A tryptophan in a loop, with hydrophobic neighbours and an acidic helix nearby, is the landmark of this binding site. It belongs to our target, a leotiomyceta protein annotated as "Tat pathway signal sequence". Nothing here has been measured: structures and binding outcomes alike are computed predictions.

The target: MSPYAGGPSDEVDDAWHTLMSSISVRVTQEELEHNGNHRESVALPVGGGNMVWLGVFHQLHCLKMIRQMNYRDHYFSNQTEKAAKDMEVHINHCIEQLRQAVMCQPDTSFTTFVWTHSDPKPVLDVRRFERKCVDWSYFMEGVSSRVVSFEEVDELVNPYFNSTPKNA

The starting binder, a nanobody: QVQLVESGGGLVQAGGSLRLSCVVSGSSVRISSMGWYRQAPGKQRELVAAISSGGSTKYVDSVKGRFTISKDNAKKTVYLQMNSLKPEDTADYFCNLEDKMFEYLDVWGQGTQVTVSS

Co-folded model of the target and the binder:
Amino acid sequence: MSPYAGGPSDEVDDAWHTLMSSISVRVTQEELEHNGNHRESVALPVGGGNMVWLGVFHQLHCLKMIRQMNYRDHYFSNQTEKAAKDMEVHINHCIEQLRQAVMCQPDTSFTTFVWTHSDPKPVLDVRRFERKCVDWSYFMEGVSSRVVSFEEVDELVNPYFNSTPKNA
Amino acid sequence: QVQLVESGGGLVQAGGSLRLSCVVSGSSVRISSMGWYRQAPGKQRELVAAISSGGSTKYVDSVKGRFTISKDNAKKTVYLQMNSLKPEDTADYFCNLEDKMFEYLDVWGQGTQVTVSS
């Protein structure tokens, strides 16, 4: 059973937390320009470079948020009205971002169907799920030196604000 | 679900001390920024002290030198040590956990009353 699957539990939450720990990475200004992206990104005040999220982690973040919204009474029950509204807007953007990503790189692997003794119509064969995938551990080795920790991100200060923002 | 539970409030004479505690319970959600706020009757809620996940602290000017915010990550607890208390420190004190970037959380405790008698 996947450590990411299921309802709320410490084990599932820890798995998602660990997966998302590499979401923020450092890139150079040259890399930003060569990525085909003309926009700037927030500069990191220590160590040089600019903070970005790689697309795959943005997509995984979106999946995490949608999963948690499915259990909103558990994850979001104590939110201010403003925070709850902001979350709904964000979830709608997450769904659209994921739709675009899925269509941008269409997976042409087959989902197959079987007959069962209990259903007059074809049933998805959930037992046959094979596909070629990137070695995720190898991918993460290539990214790990660039990771900006959650603690470092938490220390970022908006240069246009003179005080700690309050969201209540 | 993530919950914040404050404790340590009470009645104290001016010049005295209290230590407030805020325990974070629930899932293992990332905790980025925590703070103590206070609200006196008829006034708006104001920041008293904040501590980042990396340990950086901030204080409102009226409490600098008297109050100290600290945390114990192992116990998932944030503290406010309040020394040299004054009657004007009388208020309801609230703990807040905020993450606007990753978790989209803004969670408040129920509050604990601090009353400083003259």
């Amino acid at each position: 059973m996947s450590p990411y699957a299921g309802g709320p539990s410490d084990e599932v939450d820890d798995a998602w937390h660990t997966l998302m720990s590499s979401i923020s990475v450092r890139v150079t200004q040259e890399e930003l320009e060569h990525n085909g992206n003309h926009r700037e990104s927030v500069a990191l005040p220590v160590g040089g470079g600019n903070m970005v999220w790689l697309g795959v982690f943005h997509q995984l973040h979106c999946l995490k948020m949608i999963r948690q919204m499915n259990y909103r009474d558990h994850y979001f029950s104590n939110q201010t009205e403003k925070a709850a509204k902001d979350m709904e807007v964000h979830i709608n953007h997450c769904i659209e971002q994921l739709r675009q990503a899925v269509m941008c790189q269409p997976d042409t692997s087959f989902t197959t169907f079987v007959w069962t003794h209990s259903d007059p119509k074809p049933v998805l064969d959930v037992r046959r799920f094979e596909r070629k995938c990137v070695d995720w551990s190898y991918f993460m080795e290539g990214v790990s030196s660039r990771v900006v920790s959650f603690e470092e991100v938490d220390e970022l200060v908006n240069p246009y604000f003179n005080s700690t923002p309050k969201n209540a | 679900q993530v919950q914040l539970v404050e404790s340590g409030g009470g009645l104290v004479q001016a010049g005295g001390s209290l230590r407030l505690s805020c325990v974070v319970s629930g899932s293992s959600v990332r905790i980025s920024s925590m703070g103590w706020y206070r609200q006196a009757p008829g006034k708006q809620r104001e920041l008293v002290a904040a501590i980042s996940s990396g340990g950086s602290t901030k204080y409102v000017d009226s409490v600098k030198g008297r109050f100290t915010i600290s945390k114990d990550n192992a116990k998932k607890t944030v503290y406010l040590q309040m020394n040299s208390l004054k009657p004007e420190d009388t208020a309801d004190y609230f703990c807040n956990l905020e993450d606007k970037m990753f978790e989209y959380l803004d969670v408040w405790g129920q509050g604990t009353q601090v009353t400083v008698s003259s």

Numbering is sequential along each chain, not an antibody scheme. Each candidate is built on and compared with the reference, the best design so far.

## Candidate 1: S32→R/E98→D

With S32→R/E98→D, the modelled interaction gets weaker. In the binder's CDR1 loop, S32 only grazes target D154, while E98 in CDR3 has no steady partner. The mutant cannot be placed reliably, so contacts leave the loss unexplained.

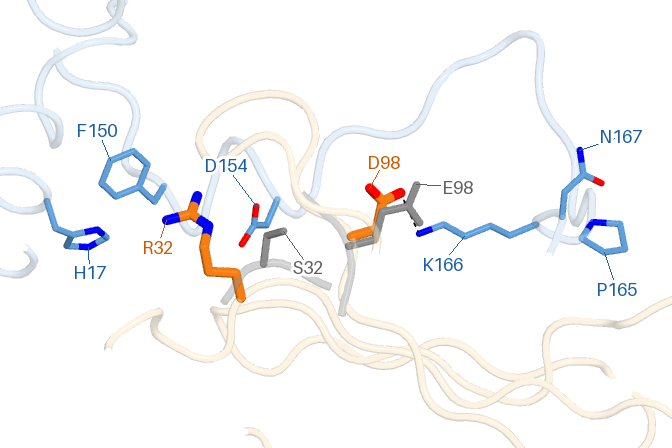
S32→R/E98→D near target H17, D154 and N167, with old side chains gray, new ones orange and target residues blue. Only one of the repeated predictions is pictured each time, with dashes for its possible hydrogen bonds; some don't hold up in repeat predictions, and the text doesn't count them.

## Candidate 2: G26→V/L105→F

G26→V/L105→F gives a poorer predicted binder. G26 in CDR1 makes no consistent contact, but L105 in CDR3 rests against target F76. Phenylalanine may fit there less well, or valine may restrict CDR1; no dependable pose emerges to tell us.

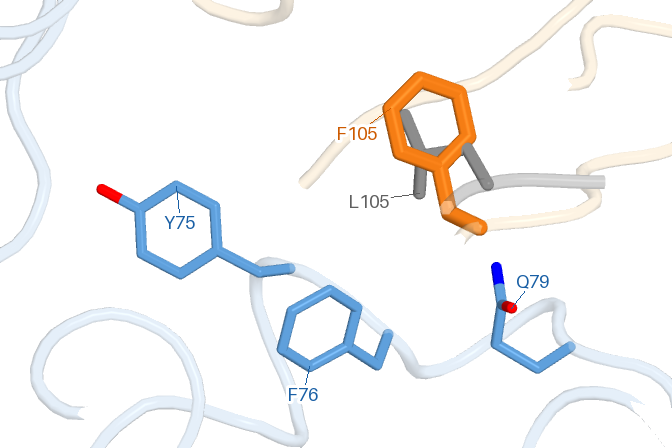
L105→F beside target Y75, F76 and Q79.

## Candidate 3: S28→F/S53→G

S28→F/S53→G is predicted to be beneficial and becomes the reference. The serines, in CDR1 and CDR2, hydrogen-bond to target D14 and D154 respectively. Afterwards, F28 merely brushes target D13, and G53 skims target E151, D154 and E155. Losing hydrogen bonds hardly explains a gain, and neither mutation can claim it alone.

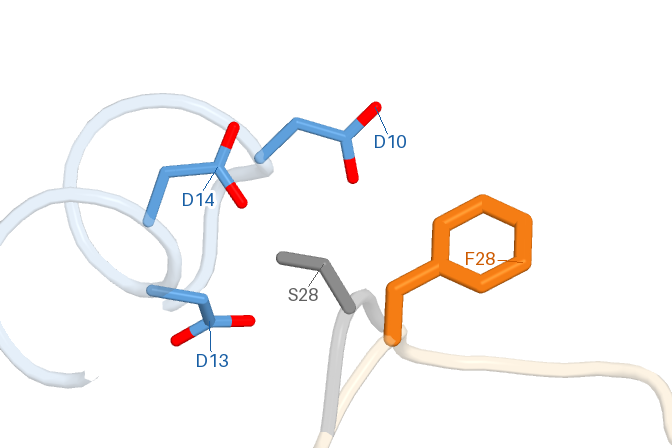
S28→F with target D10, D13 and D14.

## Candidate 4: Y104→T/L105→P

The modelled interaction gets much weaker with Y104→T/L105→P. In CDR3, Y104 nestles among target H61, M65, M87 and H90, hydrogen-bonding to the last, while L105 meets target F76. The new pose is uncertain, but threonine probably cannot fill the ring's space, and proline may distort the loop.

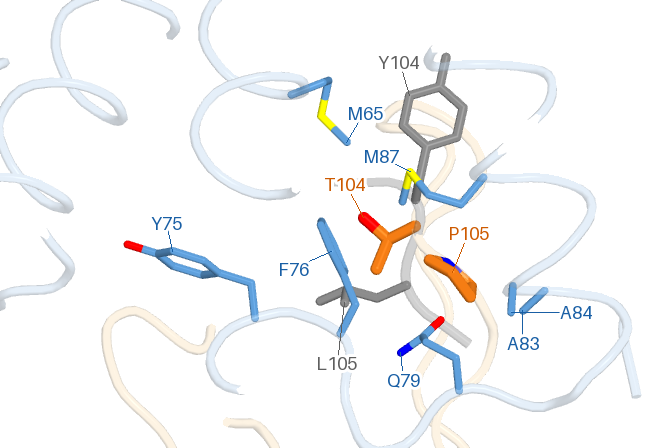
Y104→T/L105→P laid onto the earlier pose, near target M65, F76 and M87.

## Candidate 5: R30→P/G53→Y

R30→P/G53→Y is predicted to be strongly deleterious. R30 in CDR1 lies against target H17 and F150 and forms a salt bridge with target D154. Proline offers neither that reach nor that charge, and tyrosine may crowd the acidic helix that G53 skims. Without a trustworthy pose, both remain inferences.

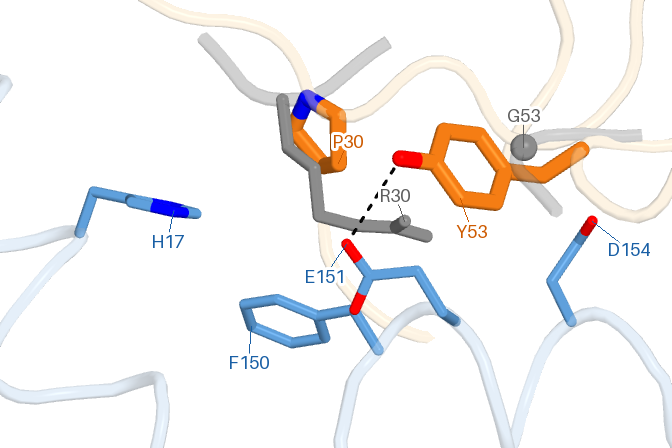
R30→P/G53→Y with target H17, F150, E151 and D154.

## Candidate 6: G53→S/M101→I

G53→S/M101→I weakens the modelled interaction. The restored serine hydrogen-bonds to target D154, but binder R30 loses its salt bridge there. In CDR3, M101 touches both the target's landmark W53 and V153, whereas isoleucine reaches only W53. A longer, unbranched side chain may suit this patch better.

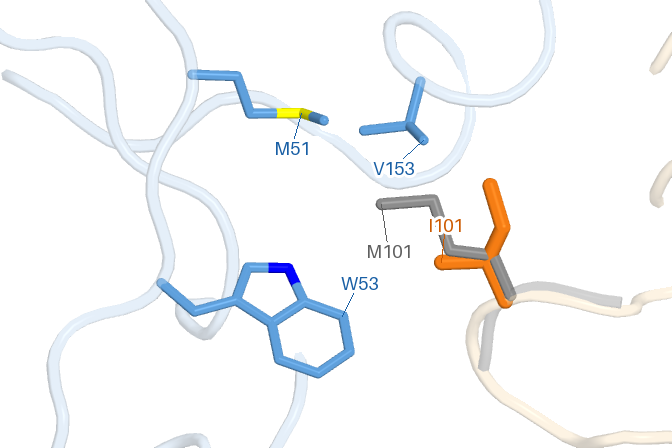
M101→I beside target M51, W53 and V153.

## Candidate 7: S32→P/G53→S/M101→I

S32→P/G53→S/M101→I makes a far poorer predicted binder, with no reliable placement. It differs from candidate 6 only by the proline, which therefore appears to add to the damage. Since binder S32 scarcely meets target D154, a strained CDR1 backbone seems likelier than a lost contact.

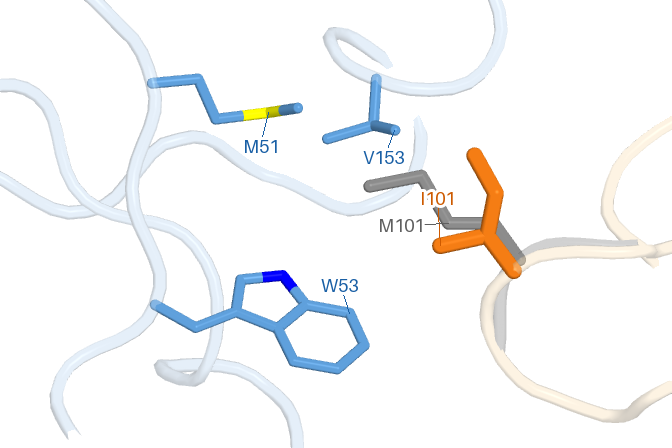
M101→I with target M51, W53 and V153.

## Candidate 8: S27→D/G54→R/F102→L

Under S27→D/G54→R/F102→L, the modelled interaction weakens sharply. Binder S27 normally touches target H74, and G54 makes a backbone hydrogen bond with target E155. F102 in CDR3 sits among target I23, W53, F150 and V153, a hydrophobic cluster that leucine may fill less well. The new pose is unresolved, and blame cannot be apportioned.

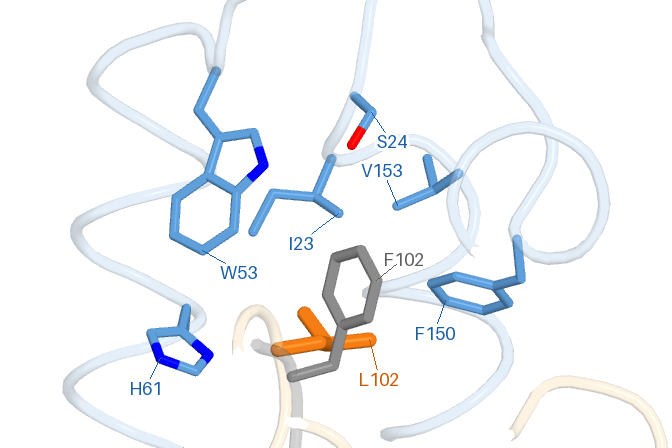
F102→L among target I23, W53, F150 and V153.

## Candidate 9: S52→R/K58→N

S52→R/K58→N yields a far better predicted binder, and both CDR2 mutations carry forward. S52 hydrogen-bonds to target E155, whereas R52 lies against both D154 and E155. Position 58 trades packing against target T164 for light contact with P165 and K166, and binder V29 gains target D13 and H17. Arginine's positive charge plausibly suits the acidic helix, though its effect is not isolated.

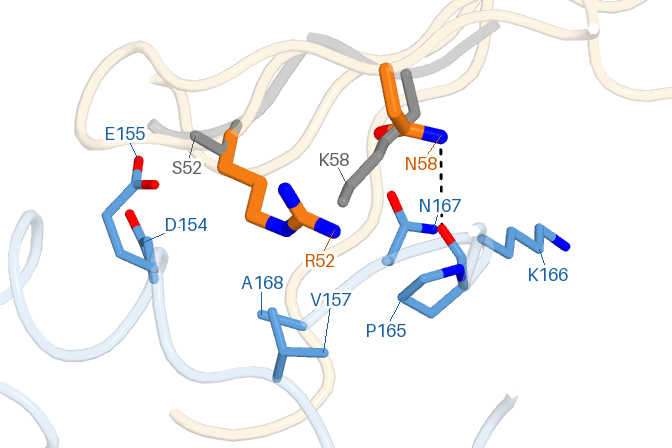
S52→R/K58→N near target D154, E155, P165 and K166.

## Candidate 10: G54→R/F102→L/L105→T

The prediction for G54→R/F102→L/L105→T is strongly deleterious. R54 adds a salt bridge to target E152, but L102 loses target V153 and T105 lets go of target F76. Binder V2 and L47 also lose contacts. The new charge pair apparently cannot make up for diminished hydrophobic packing.

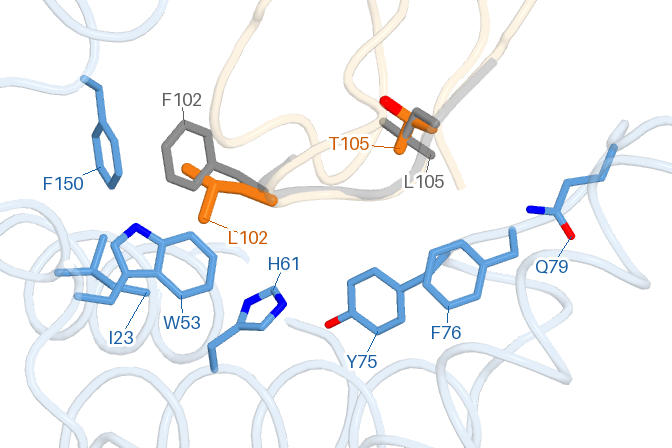
F102→L/L105→T with target I23, W53, F76 and F150.

## Candidate 11: S27→N/G53→K

S27→N/G53→K is a poorer predicted binder. Position 27 leaves target H74 for D10 and D14, while K53 settles against target F150 and D154. Binder V29 loses its packing against target D13 and H17, so the new contacts may come at the expense of CDR1's fit.

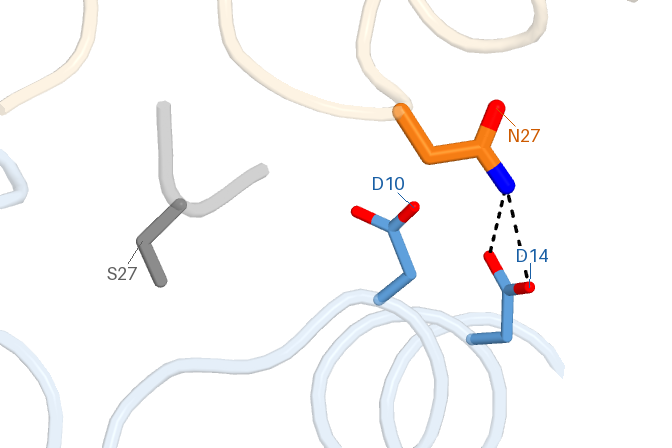
S27→N near target D10 and D14, with the old binder laid onto the new pose.

## Candidate 12: G53→T/G54→H

G53→T/G54→H leaves the modelled interaction much weaker. T53 leans on target D154 and H54 on target E155, but the backbone hydrogen bond from position 54 disappears, as does binder S27's hold on target H74. The glycines may permit a CDR2 shape that larger residues resist.

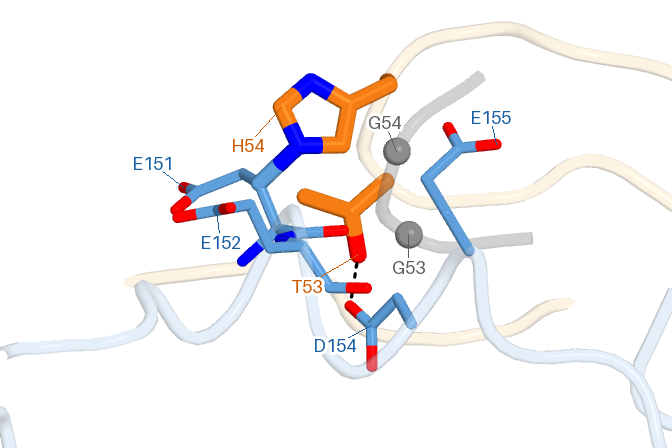
G53→T/G54→H beside target E151, E152, D154 and E155.

## Candidate 13: S33→A/R52→T/E98→K

S33→A/R52→T/E98→K is predicted to be highly deleterious. Binder S33 and E98 both hydrogen-bond to target N167, and R52 covers target D154 and E155. None of their replacements keeps a steady contact, and the binder shifts, suggesting that these polar residues together help position it.

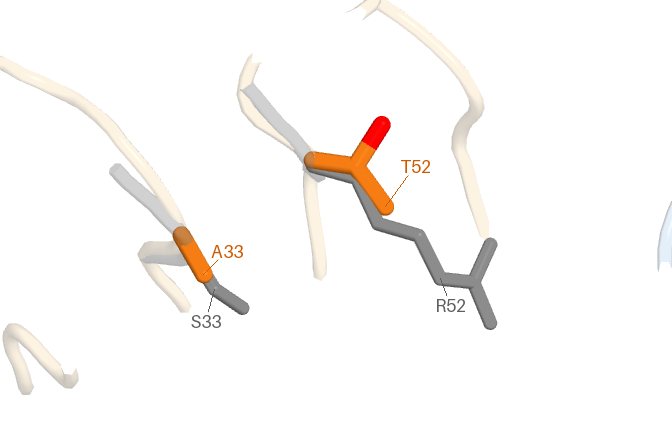
S33→A/R52→T, with the old binder laid onto the new pose.

## Candidate 14: S33→R/S56→T/E103→D

With S33→R/S56→T/E103→D, the modelled interaction gets stronger, making this the reference. T56 preserves the hydrogen bonds to target E155, and D103 the salt bridge to target K64. Position 33 gives up its bond to target N167 and just grazes A168. Elsewhere, binder F28 gains packing against target D13, A50 against target A168, and R52 bonds to target L156's backbone, while binder S27 and V29 lose packing. The benefit may come from this wider resettling.

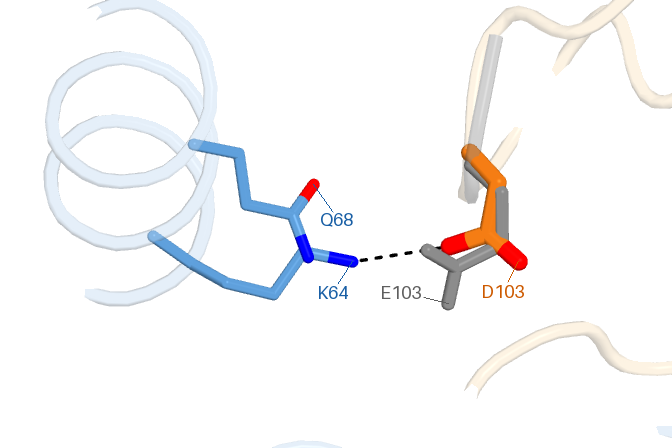
E103→D with target K64 and Q68.

## Candidate 15: S27→Y/G53→A

S27→Y/G53→A produces a much poorer predicted binder. Position 27 exchanges a hydrogen bond to target D10 for contact with Y75. A53 presses against target F150, E151 and D154, while binder R30 loses its salt bridge and F28 loses target D13. Even a methyl group may intrude here, although the tyrosine could also be responsible.

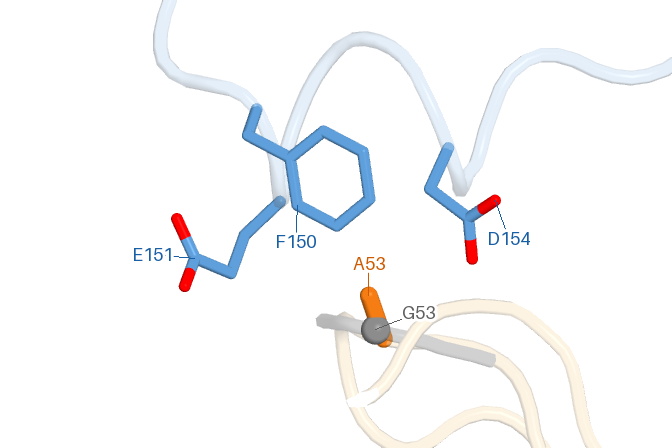
G53→A beside target F150, E151 and D154.

## What this target wants

The best design overall is candidate 14, a far better predicted binder than the start, with a confidently modelled interface. It carries S28→F/S33→R/S52→R/S53→G/S56→T/K58→N/E103→D.

Its sequence: QVQLVESGGGLVQAGGSLRLSCVVSGSFVRISRMGWYRQAPGKQRELVAAIRGGGTTNYVDSVKGRFTISKDNAKKTVYLQMNSLKPEDTADYFCNLEDKMFDYLDVWGQGTQVTVSS

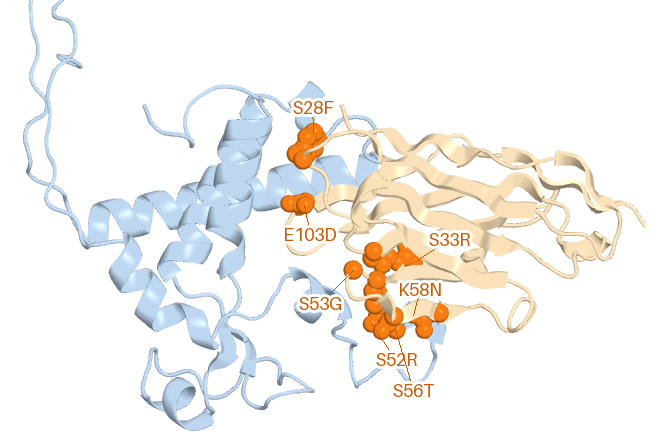
The final complex, target pale blue and binder pale orange, with side chains that differ from the start as orange spheres.

The predictions favor a hydrophobic CDR3: flexible M101 and aromatic F102 around target W53, aromatic Y104 against target M65, M87 and H90, and aliphatic L105 on target F76. An acidic residue at binder position 103 pairs with target K64.

Facing target D154 and E155, they favor arginines at binder positions 30 and 52, a small hydroxyl side chain at 56, and glycines at 53 and 54. In CDR1, the favored design keeps a small, polar S27 beside an aromatic F28.

They disfavor shrinking the CDR3 aromatics, introducing prolines into the binding loops, and replacing S27 or those glycines, even when that adds contacts. Because mutations come in groups, most single-position preferences remain inferences.